Reading a nanobody interface with thymidine kinase

Target, thymidine kinase: MAQLFFRYGAMSSGKTIEILKVAHNYEAQGRKIALMTSGLDNRSGVGTVASRIGIHRKAIPITEEMDLFEYIKEMNNHDLADGDGKLACVLIDEAQFLKRHHVLECAKIVDEFNIPVMTFGLKNDFQNHLFEGSENLLIFADKIEEMKTICHYCGHKATMNLRINNGKPVYEGEQVQIGGDESYYPVCRYHYFHPNVVR

Starting nanobody: QVQLVESGGGLVQAGGSLRLSCAASGFTLSRYDTWWYRQAPGKEREWVAAIFWIQGDTWYADSVKGRFTISRDNAKNTVYLQMNSLKPEDTAVYYCNVYDQPVGAGSNEYWGQGTQVTVSA

The predicted pose of the binder on its target:
């Protein structure tokens, strides 16, 4: 039975590299996949999945209004017309930016087409509130996995992202800042509240 | 034999218009996502516009939104980029790129050779 996956981690947890590796593995086996990402993140251009080490792939951008179930249904019908069979997998990066209806549509893709859907993203924002997509994926996914990364200051497990602006911590502001120049560091809870303190 | 050929570039005064064409041979363009990129001298290549084949939805970089329009003519197997209200900052080599989704055995991605657009003050 196909499943809905949510794999989350703080920044620098290797989420994007993992999604690119999964995509490559399906491609190498001659299987077809759909690679999707948020239309909100323009850092590498619209519809691009990019790692910090410079590896990138083109992807389908997800809009707020888009019906993911109908999109995949139409794509999968074209594959049948070409004799290739159904999609082997749907991969979604930046899944924290999904709306609740998108998450439900992902579940419907799994349930109706028996196609696995693997989502990757952040869990919590820099103020430690849940993103809408992450909240709903924590509810509706069949498998939930934390991808671990290391605190910028101490090397213990990082679970939060510290926003720095002009060398100073920022604890309030908009959840989504498109085109901003802020820096983000993965941190443990202690160093979220006590940056630069040796522990 | 698969080819993408861009055309329609040239020299134009600021405020003017050009229409770029990306013509495909050896495959059917309407089954692929099509992207326009540009690269100015000494700068990294940047994305400009895209049209996605499933629903025909279009996307634009903020720097060109409202001035550029991407469209597809399936009968001519060609994608167009209509560029209006051109600025000197739009000067670059413009590249057409097509990308196969869903991805199968080997990525099917094709690039054209590029067409120069020069916008004079």
């Amino acid at each position: 039975m196909a499943q809905l996956f949510f794999r989350y981690g703080a920044m620098s947890s290797g989420k994007t590299i993992e999604i690119l590796k999964v995509a490559h593995n399906y491609e190498a086996q001659g299987r077809k996949i759909a690679l999707m990402t948020s239309g909100l993140d323009n850092r590498s251009g619209v519809g691009t999945v990019a790692s910090r080490i410079g590896i990138h792939r083109k992807a389908i951008p997800i809009t707020e209004e888009m019906d993911l179930f109908e999109y995949i249904k139409e794509m999968n019908n074209h594959d049948l017309a070409d004799g290739d069979g159904k999609l082997a997998c749907v991969l979604i990066d930046e899944a924290q930016f999904l709306k609740r209806h998108h998450v439900l549509e992902c579940a419907k893709i799994v349930d109706e087409f028996n196609i696995p859907v693997m989502t990757f993203g952040l869990k919590n924002d820099f103020q430690n509130h849940l993103f809408e997509g992450s909240e709903n994926l924590l509810i509706f996914a069949d498998k939930i996995e934390e991808m671990k990364t290391i605190c910028h200051y101490c090397g213990h497990k990082a679970t939060m992202n510290l926003r720095i602006n002009n060398g100073k911590p920022v604890y309030e502001g908009e959840q989504v800042q498109i085109g901003g120049d802020e820096s983000y560091y993965p941190v443990c809870r202690y160093h979220y509240f006590h940056p630069n303190v040796v522990r | 034999q698969v080819q993408l050929v861009e055309s329609g570039g040239g020299l134009v005064q600021a405020g003017g218009s050009l229409r770029l064409s990306c013509a495909a041979s050896g495959f059917t363009l309407s089954r692929y996502d099509t992207w326009w990129y540009r690269q100015a001298p000494g700068k990294e290549r940047e994305w400009v516009a895209a049209i996605f084949w499933i629903q025909g939805d279009t996307w634009y970089a903020d720097s060109v939104k409202g001035r550029f329009t991407i469209s597809r003519d399936n009968a001519k197997n060609t994608v167009y980029l209509q560029m209006n209200s051109l600025k000197p900052e739009d000067t670059a080599v413009y590249y057409c790129n097509v990308y196969d989704q869903p991805v199968g055995a080997g990525s099917n991605e094709y690039w054209g050779q590029g067409t120069q657009v020069t916008v004079s003050a």

The site spans a helical patch of the target (including Tyr71, Glu74, Met75 and His78), a strand bearing Lys58, and loops around Lys32 and Pro61. All structures and binding effects here are model predictions, not experimental findings. Nanobody numbering is sequential, and CDR1 to CDR3 are its binding loops. Mutations are always in the binder, and each variant is compared with the running best, initially the starting nanobody.

Problem. Would glutamine in place of Arg31, serine in place of Asn97 and leucine in place of Gly104 leave binding unaffected?

Solution. No, predicted binding drops sharply. Arg31 in CDR1 originally hydrogen-bonds to target His78, and Asn97 in CDR3 to target Lys58. Shorter side chains may fall short of these partners, but the variant has no reliable modelled placement, so the cause is uncertain.

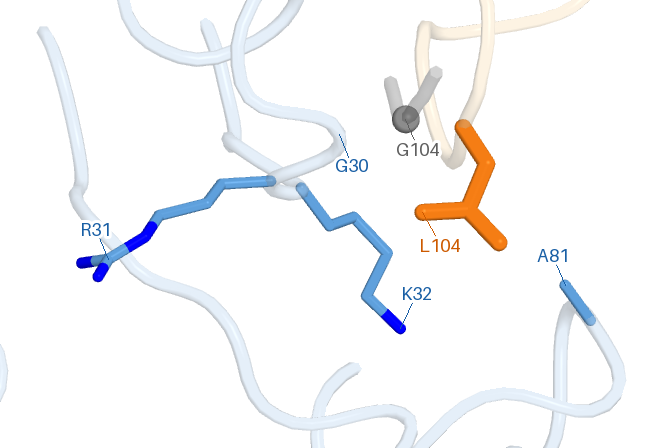
Leucine (new, orange) in place of Gly104 (old, gray), with target Gly30, Arg31, Lys32 and Ala81 (blue). Dashes in these pictures mark polar contacts in a single prediction; the text goes by what most predictions agree on, which may be fewer bonds.

Problem. Could valine in place of Ile54 and histidine in place of Pro102 cost the binder some grip?

Solution. No, the predicted grip tightens, and this becomes the running best. Val54 in CDR2 preserves the packing against target Tyr71, Glu74 and Met75. His102 in CDR3 retains target Lys32 and Met75 but leaves Leu87. Binder Val103 loses contacts, while binder Arg31 gains a salt bridge to target Asp82, which may explain the benefit.

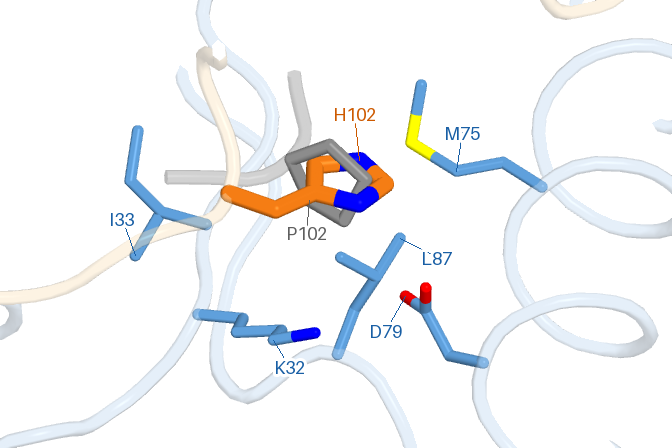
Histidine in place of Pro102, with target Lys32, Ile33, Met75, Asp79 and Leu87.

Problem. With asparagine in place of Asp57 and tryptophan in place of Tyr99, is binding better, worse or the same?

Solution. About the same in the model, so neither is kept. Binder position 57 in CDR2 only grazes target Tyr71 either way. Trp99 in CDR3 still lies against target Lys58 and trades a hydrogen bond to target Arg57 for packing. Binder Glu109 loses its salt bridge to Lys58 without evident net cost.

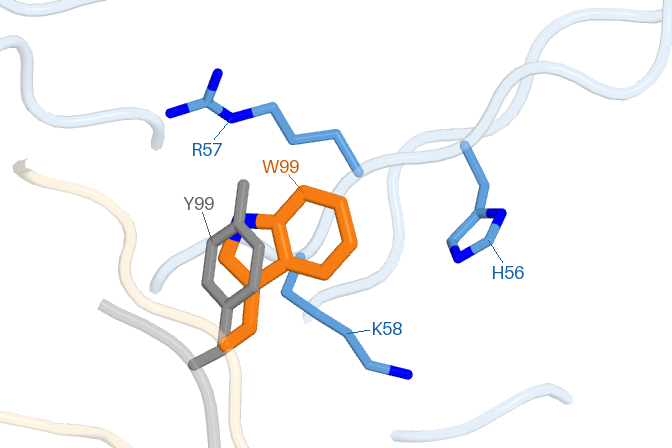
Tryptophan in place of Tyr99, with target His56, Arg57 and Lys58.

Problem. Is binding gained or reduced with arginine in place of Ala50, tyrosine in place of Phe52 and alanine in place of Val103?

Solution. Greatly reduced, the model predicts, with no trustworthy complex to inspect. In CDR2, Ala50 lies near target Val46, and Phe52 rests on Val46 and Pro61. Added bulk and polarity plausibly suit this nonpolar patch poorly, though no mutation is isolated.

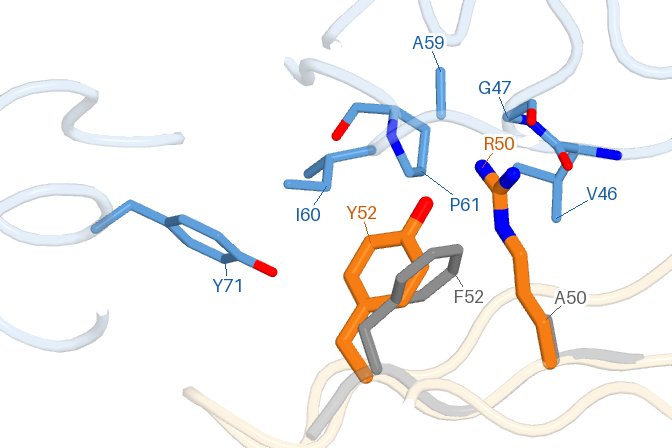
Tyrosine in place of Phe52 and arginine in place of Ala50, overlaid on the earlier pose near target Val46, Ile60 and Pro61.

Problem. Would leucine in place of Arg31, glutamine in place of His102 and aspartate in place of Gly104 be a step backward?

Solution. Yes, predicted binding worsens greatly. Leu31 still touches target His78 but cannot supply arginine's hydrogen bond or its salt bridge to Asp82. Gln102 gives up the packing on target Lys32 and Met75, and Asp104 finds no stable partner.

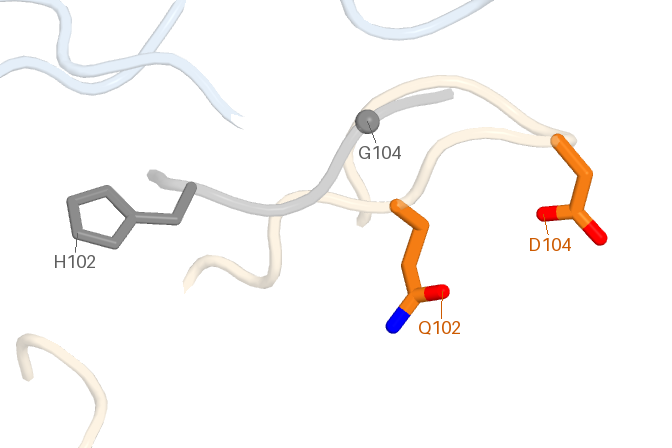
Glutamine in place of His102 and aspartate in place of Gly104, with the old binder overlaid on the new pose and no target residue close enough to draw.

Problem. Does the variant with methionine in place of Trp35 and arginine in place of Gly104 lose affinity?

Solution. Yes, much predicted affinity is lost, and the binder's placement becomes uncertain. Trp35 in CDR1 offers target Lys58 a broad aromatic face that methionine lacks. Gly104 hardly meets the target, but its flexibility may matter to CDR3.

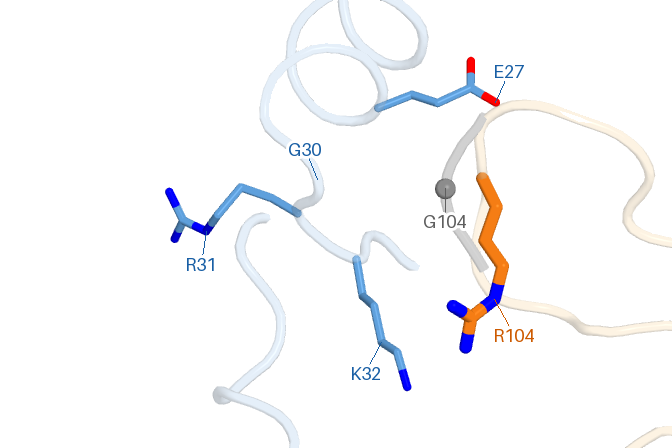
Arginine in place of Gly104, with target Glu27, Gly30, Arg31 and Lys32.

Problem. Is it true that serine in place of both Gln101 and Val103 would leave binding unaffected?

Solution. No, predicted binding rises, giving a new running best. Gln101's packing on target Ile60 gives way to glancing contacts, and Ser103 only brushes target Glu27, Lys32 and Ile33. These contacts do not explain the gain; perhaps smaller side chains let CDR3 settle more comfortably.

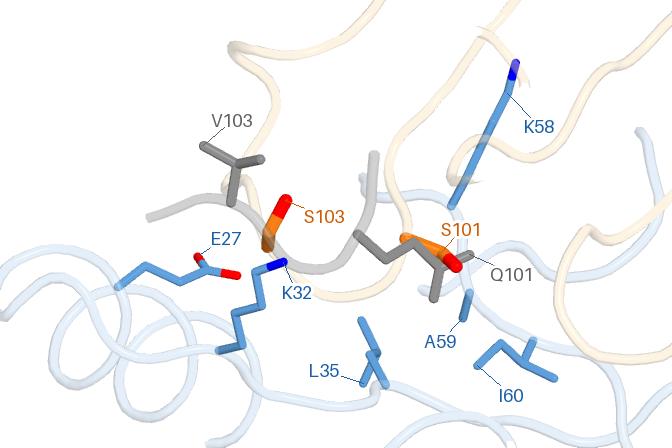
Serine in place of Gln101 and Val103, with target Glu27, Lys32, Leu35, Lys58 and Ile60.

Problem. Could phenylalanine in place of both Trp59 and Tyr99 loosen the grip?

Solution. No, the predicted grip stays about as before, and neither is adopted. Phe59 in CDR2 loses target Gly39 but still covers Val46, Pro61 and Thr63. Phe99 keeps target Lys58 while losing Arg57, suggesting that tyrosine's hydroxyl is dispensable.

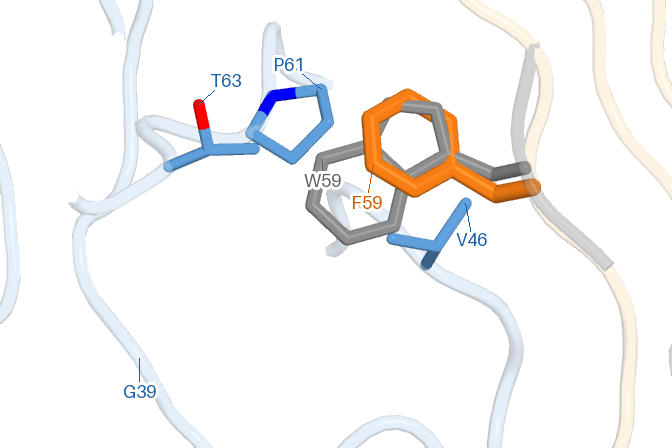
Phenylalanine in place of Trp59, with target Gly39, Val46, Pro61 and Thr63.

Problem. Is the variant with leucine in place of Gln55 and tyrosine in place of Asp57 better, worse or the same?

Solution. Worse, by prediction, so it is set aside. Leu55 in CDR2 still packs against target Tyr71 and Glu74 but forfeits glutamine's hydrogen bond to Glu74. Tyr57 reaches target Met66, apparently too little compensation.

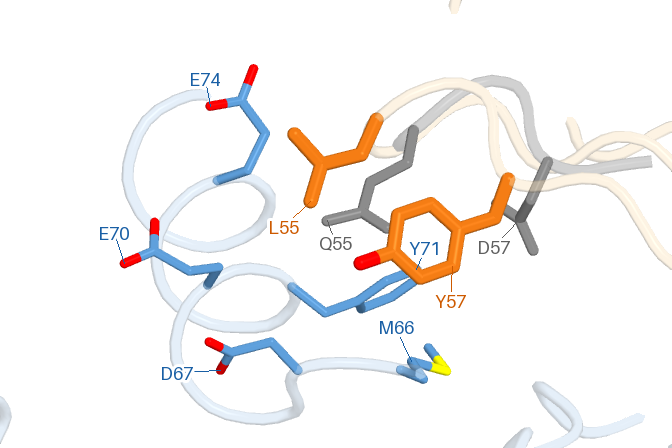
Leucine in place of Gln55 and tyrosine in place of Asp57, with target Met66, Glu70, Tyr71 and Glu74.

Problem. Is binding gained or reduced with tyrosine in place of Arg31, leucine in place of Phe52 and aspartate in place of Tyr99?

Solution. Predicted binding is severely reduced, and no dependable arrangement emerges. The mutations remove the charge facing target Asp82 and the rings against target Pro61 and Lys58. Any of these losses could contribute.

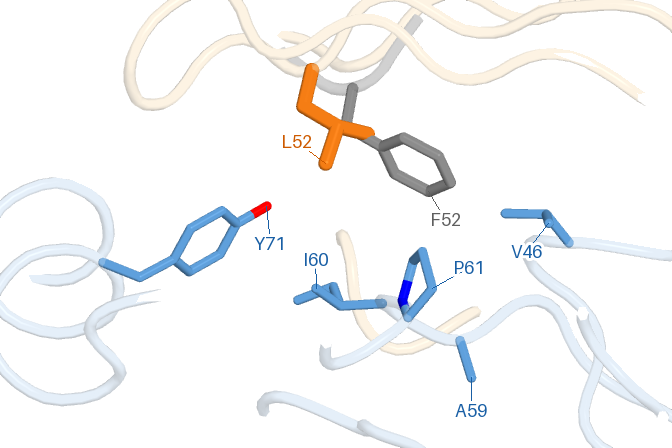
Leucine in place of Phe52, with target Val46, Ala59, Ile60, Pro61 and Tyr71.

Problem. Would tyrosine in place of Trp53 and aspartate in place of Ser101 set the binder back?

Solution. Yes, predicted binding worsens markedly. Tyr53 in CDR2 gains hydrogen bonds to target Lys32 and Asp79 but abandons tryptophan's packing on Met75. Asp101 brings negative charge near target Glu27, a likely repulsion, and binder Arg31 loses its hold on target His78.

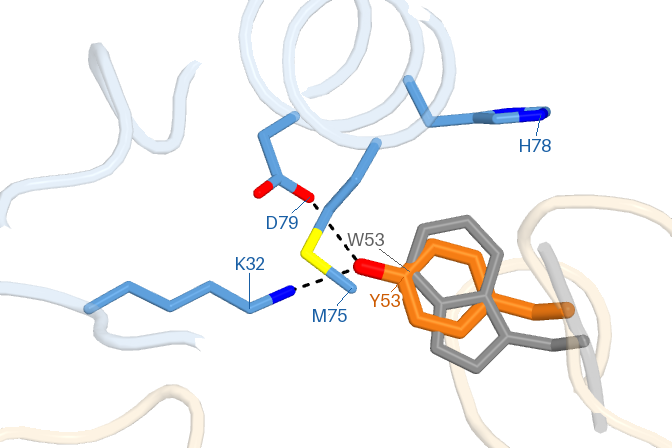
Tyrosine in place of Trp53, with target Lys32, Met75, His78 and Asp79.

Problem. Does tyrosine in place of Asp57, with valine in place of Trp59, lose affinity?

Solution. No, predicted affinity is roughly preserved, and the running best stands. Tyr57 now packs against target Ile60, Pro61, Met66 and Tyr71, and hydrogen-bonds to Thr63 and the backbone of Pro61 and Thr63. Val59 keeps only Pro61 from tryptophan's wider footprint, so gains and losses may cancel.

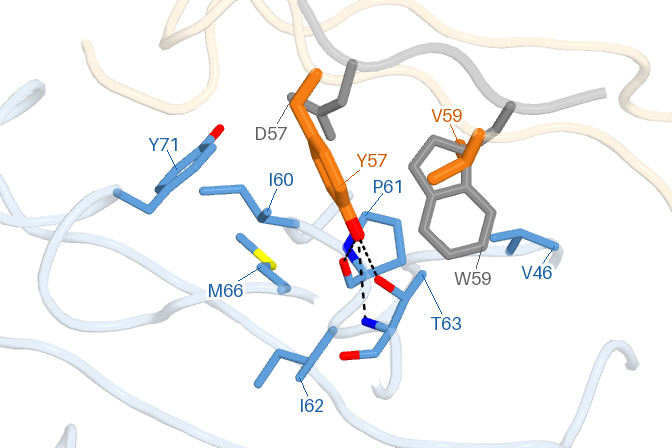
Tyrosine in place of Asp57 and valine in place of Trp59, with target Ile60, Pro61, Thr63, Met66 and Tyr71.

Problem. Would leucine in place of Gln55, tyrosine in place of Asp57 and valine in place of Trp59 together leave binding unaffected?

Solution. No, predicted binding rises, and all three are carried forward. Tyr57 again hydrogen-bonds to the target's Pro61–Thr63 loop, Val59 packs on Pro61 and Thr63, and Leu55 lies along target Glu70 and Glu74. Binder His102 also hydrogen-bonds to the target's Ile33 backbone.

The earlier pairs show that context matters. Adding Val59 to Leu55 and Tyr57 turns a loss into a gain, probably because removing tryptophan makes room for tyrosine. Adding Leu55 to the other pair also helps, though its contacts do not clearly show why.

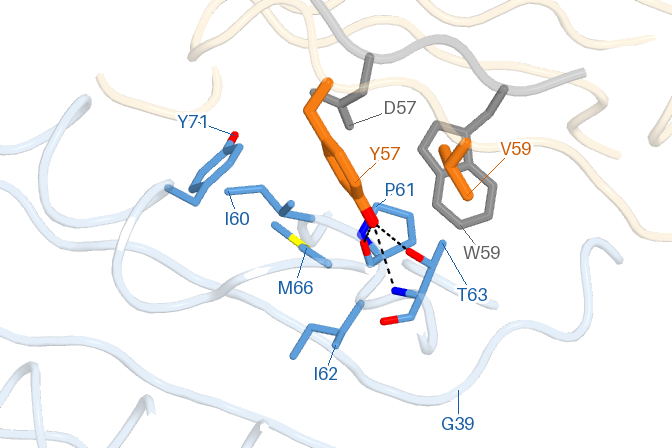
Tyrosine in place of Asp57 and valine in place of Trp59, with target Pro61, Thr63, Met66 and Tyr71.

Problem. Could arginine in place of Val54 and methionine in place of Tyr57 weaken the grip?

Solution. Yes, the predicted grip loosens drastically, leaving no credible docking position. Arginine may be too long and charged for valine's seat against target Tyr71, Glu74 and Met75, and methionine cannot reproduce tyrosine's hydrogen bonds.

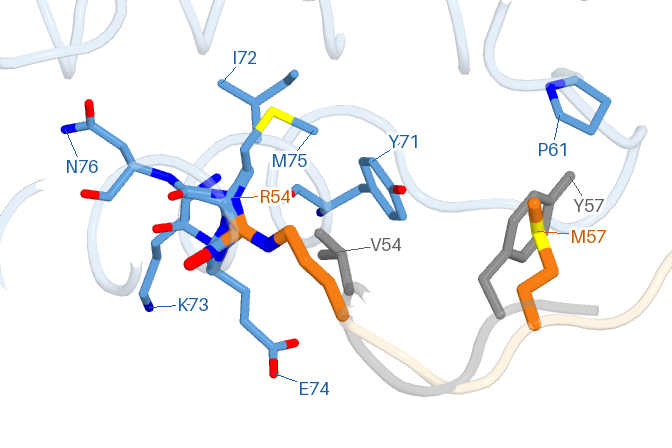
Arginine in place of Val54 and methionine in place of Tyr57, with target Pro61, Tyr71, Glu74 and Met75.

Problem. With arginine in place of Leu55 and glutamate in place of Tyr99, is binding better, worse or the same?

Solution. Worse in the model, although Arg55 forms a salt bridge with target Glu74 and Glu99 with target Lys58. Exposed charge pairs may not repay the cost of shedding water and replacing leucine and an aromatic ring. Binder Trp35 also loses target Pro61.

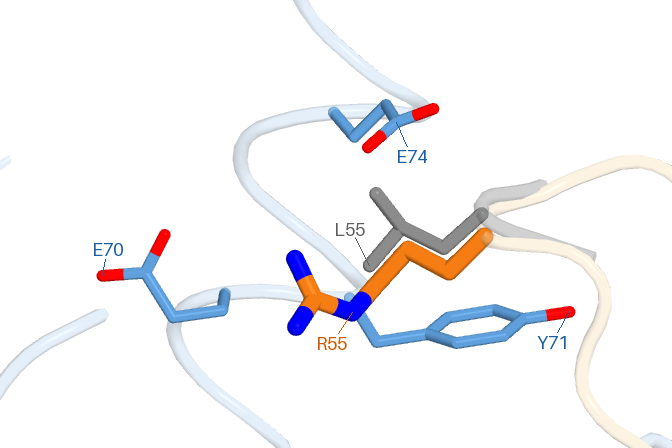
Arginine in place of Leu55, with target Glu70, Tyr71 and Glu74.

Problem. Is binding gained or reduced with histidine in place of Arg31 and tyrosine in place of His102?

Solution. Reduced, according to the prediction. His31 loses arginine's links to target His78 and Asp82, probably lacking the reach and charge. Tyr102 retains only target Lys32, surrendering Met75 and the hydrogen bonds to Asp79 and the Ile33 backbone.

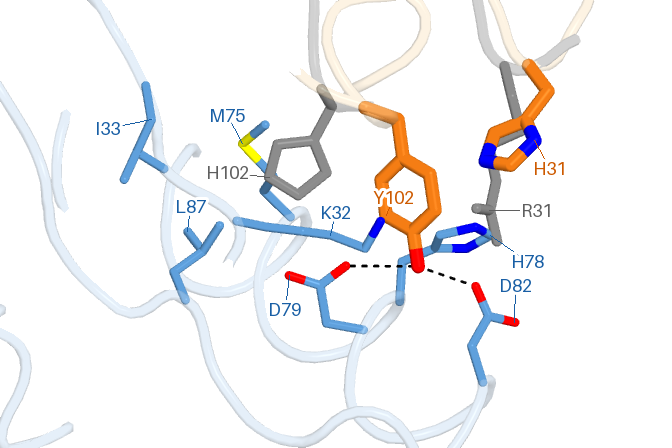
Tyrosine in place of His102 and histidine in place of Arg31, with target Lys32, Ile33, Met75, His78, Asp79 and Asp82.

The overall best carries Val54, Leu55, Tyr57, Val59, Ser101, His102 and Ser103. It has a confidently modelled interface and is predicted to bind far better than the starting nanobody.

Final nanobody: QVQLVESGGGLVQAGGSLRLSCAASGFTLSRYDTWWYRQAPGKEREWVAAIFWVLGYTVYADSVKGRFTISRDNAKNTVYLQMNSLKPEDTAVYYCNVYDSHSGAGSNEYWGQGTQVTVSA

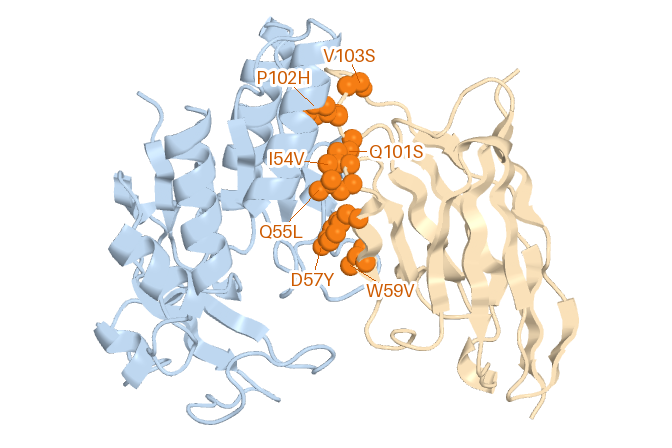
The final complex, with the target pale blue, the binder pale orange and side chains that differ from the start as orange spheres.

Against the target's helical patch, the predictions favor binder Arg31 reaching His78 and Asp82, a broad Trp53, and nonpolar Val54 and Leu55. At the target's Pro61 loop, they favor binder Phe52 and a hydrogen-bonding Tyr57 paired with a small residue at 59. Target Lys58 is held by binder Trp35, Tyr37, Asn97, Glu109 and a ring at 99, where several aromatics appear tolerated. In CDR3, they favor His102 flanked by serines and followed by Gly104.

The predictions discourage replacing binder Arg31 or Gly104, putting arginine at 50 or 54, placing an acid near target Glu27, and trading packing for exposed salt bridges. Each warning comes from mutations tested together, so it remains an inference about any single position.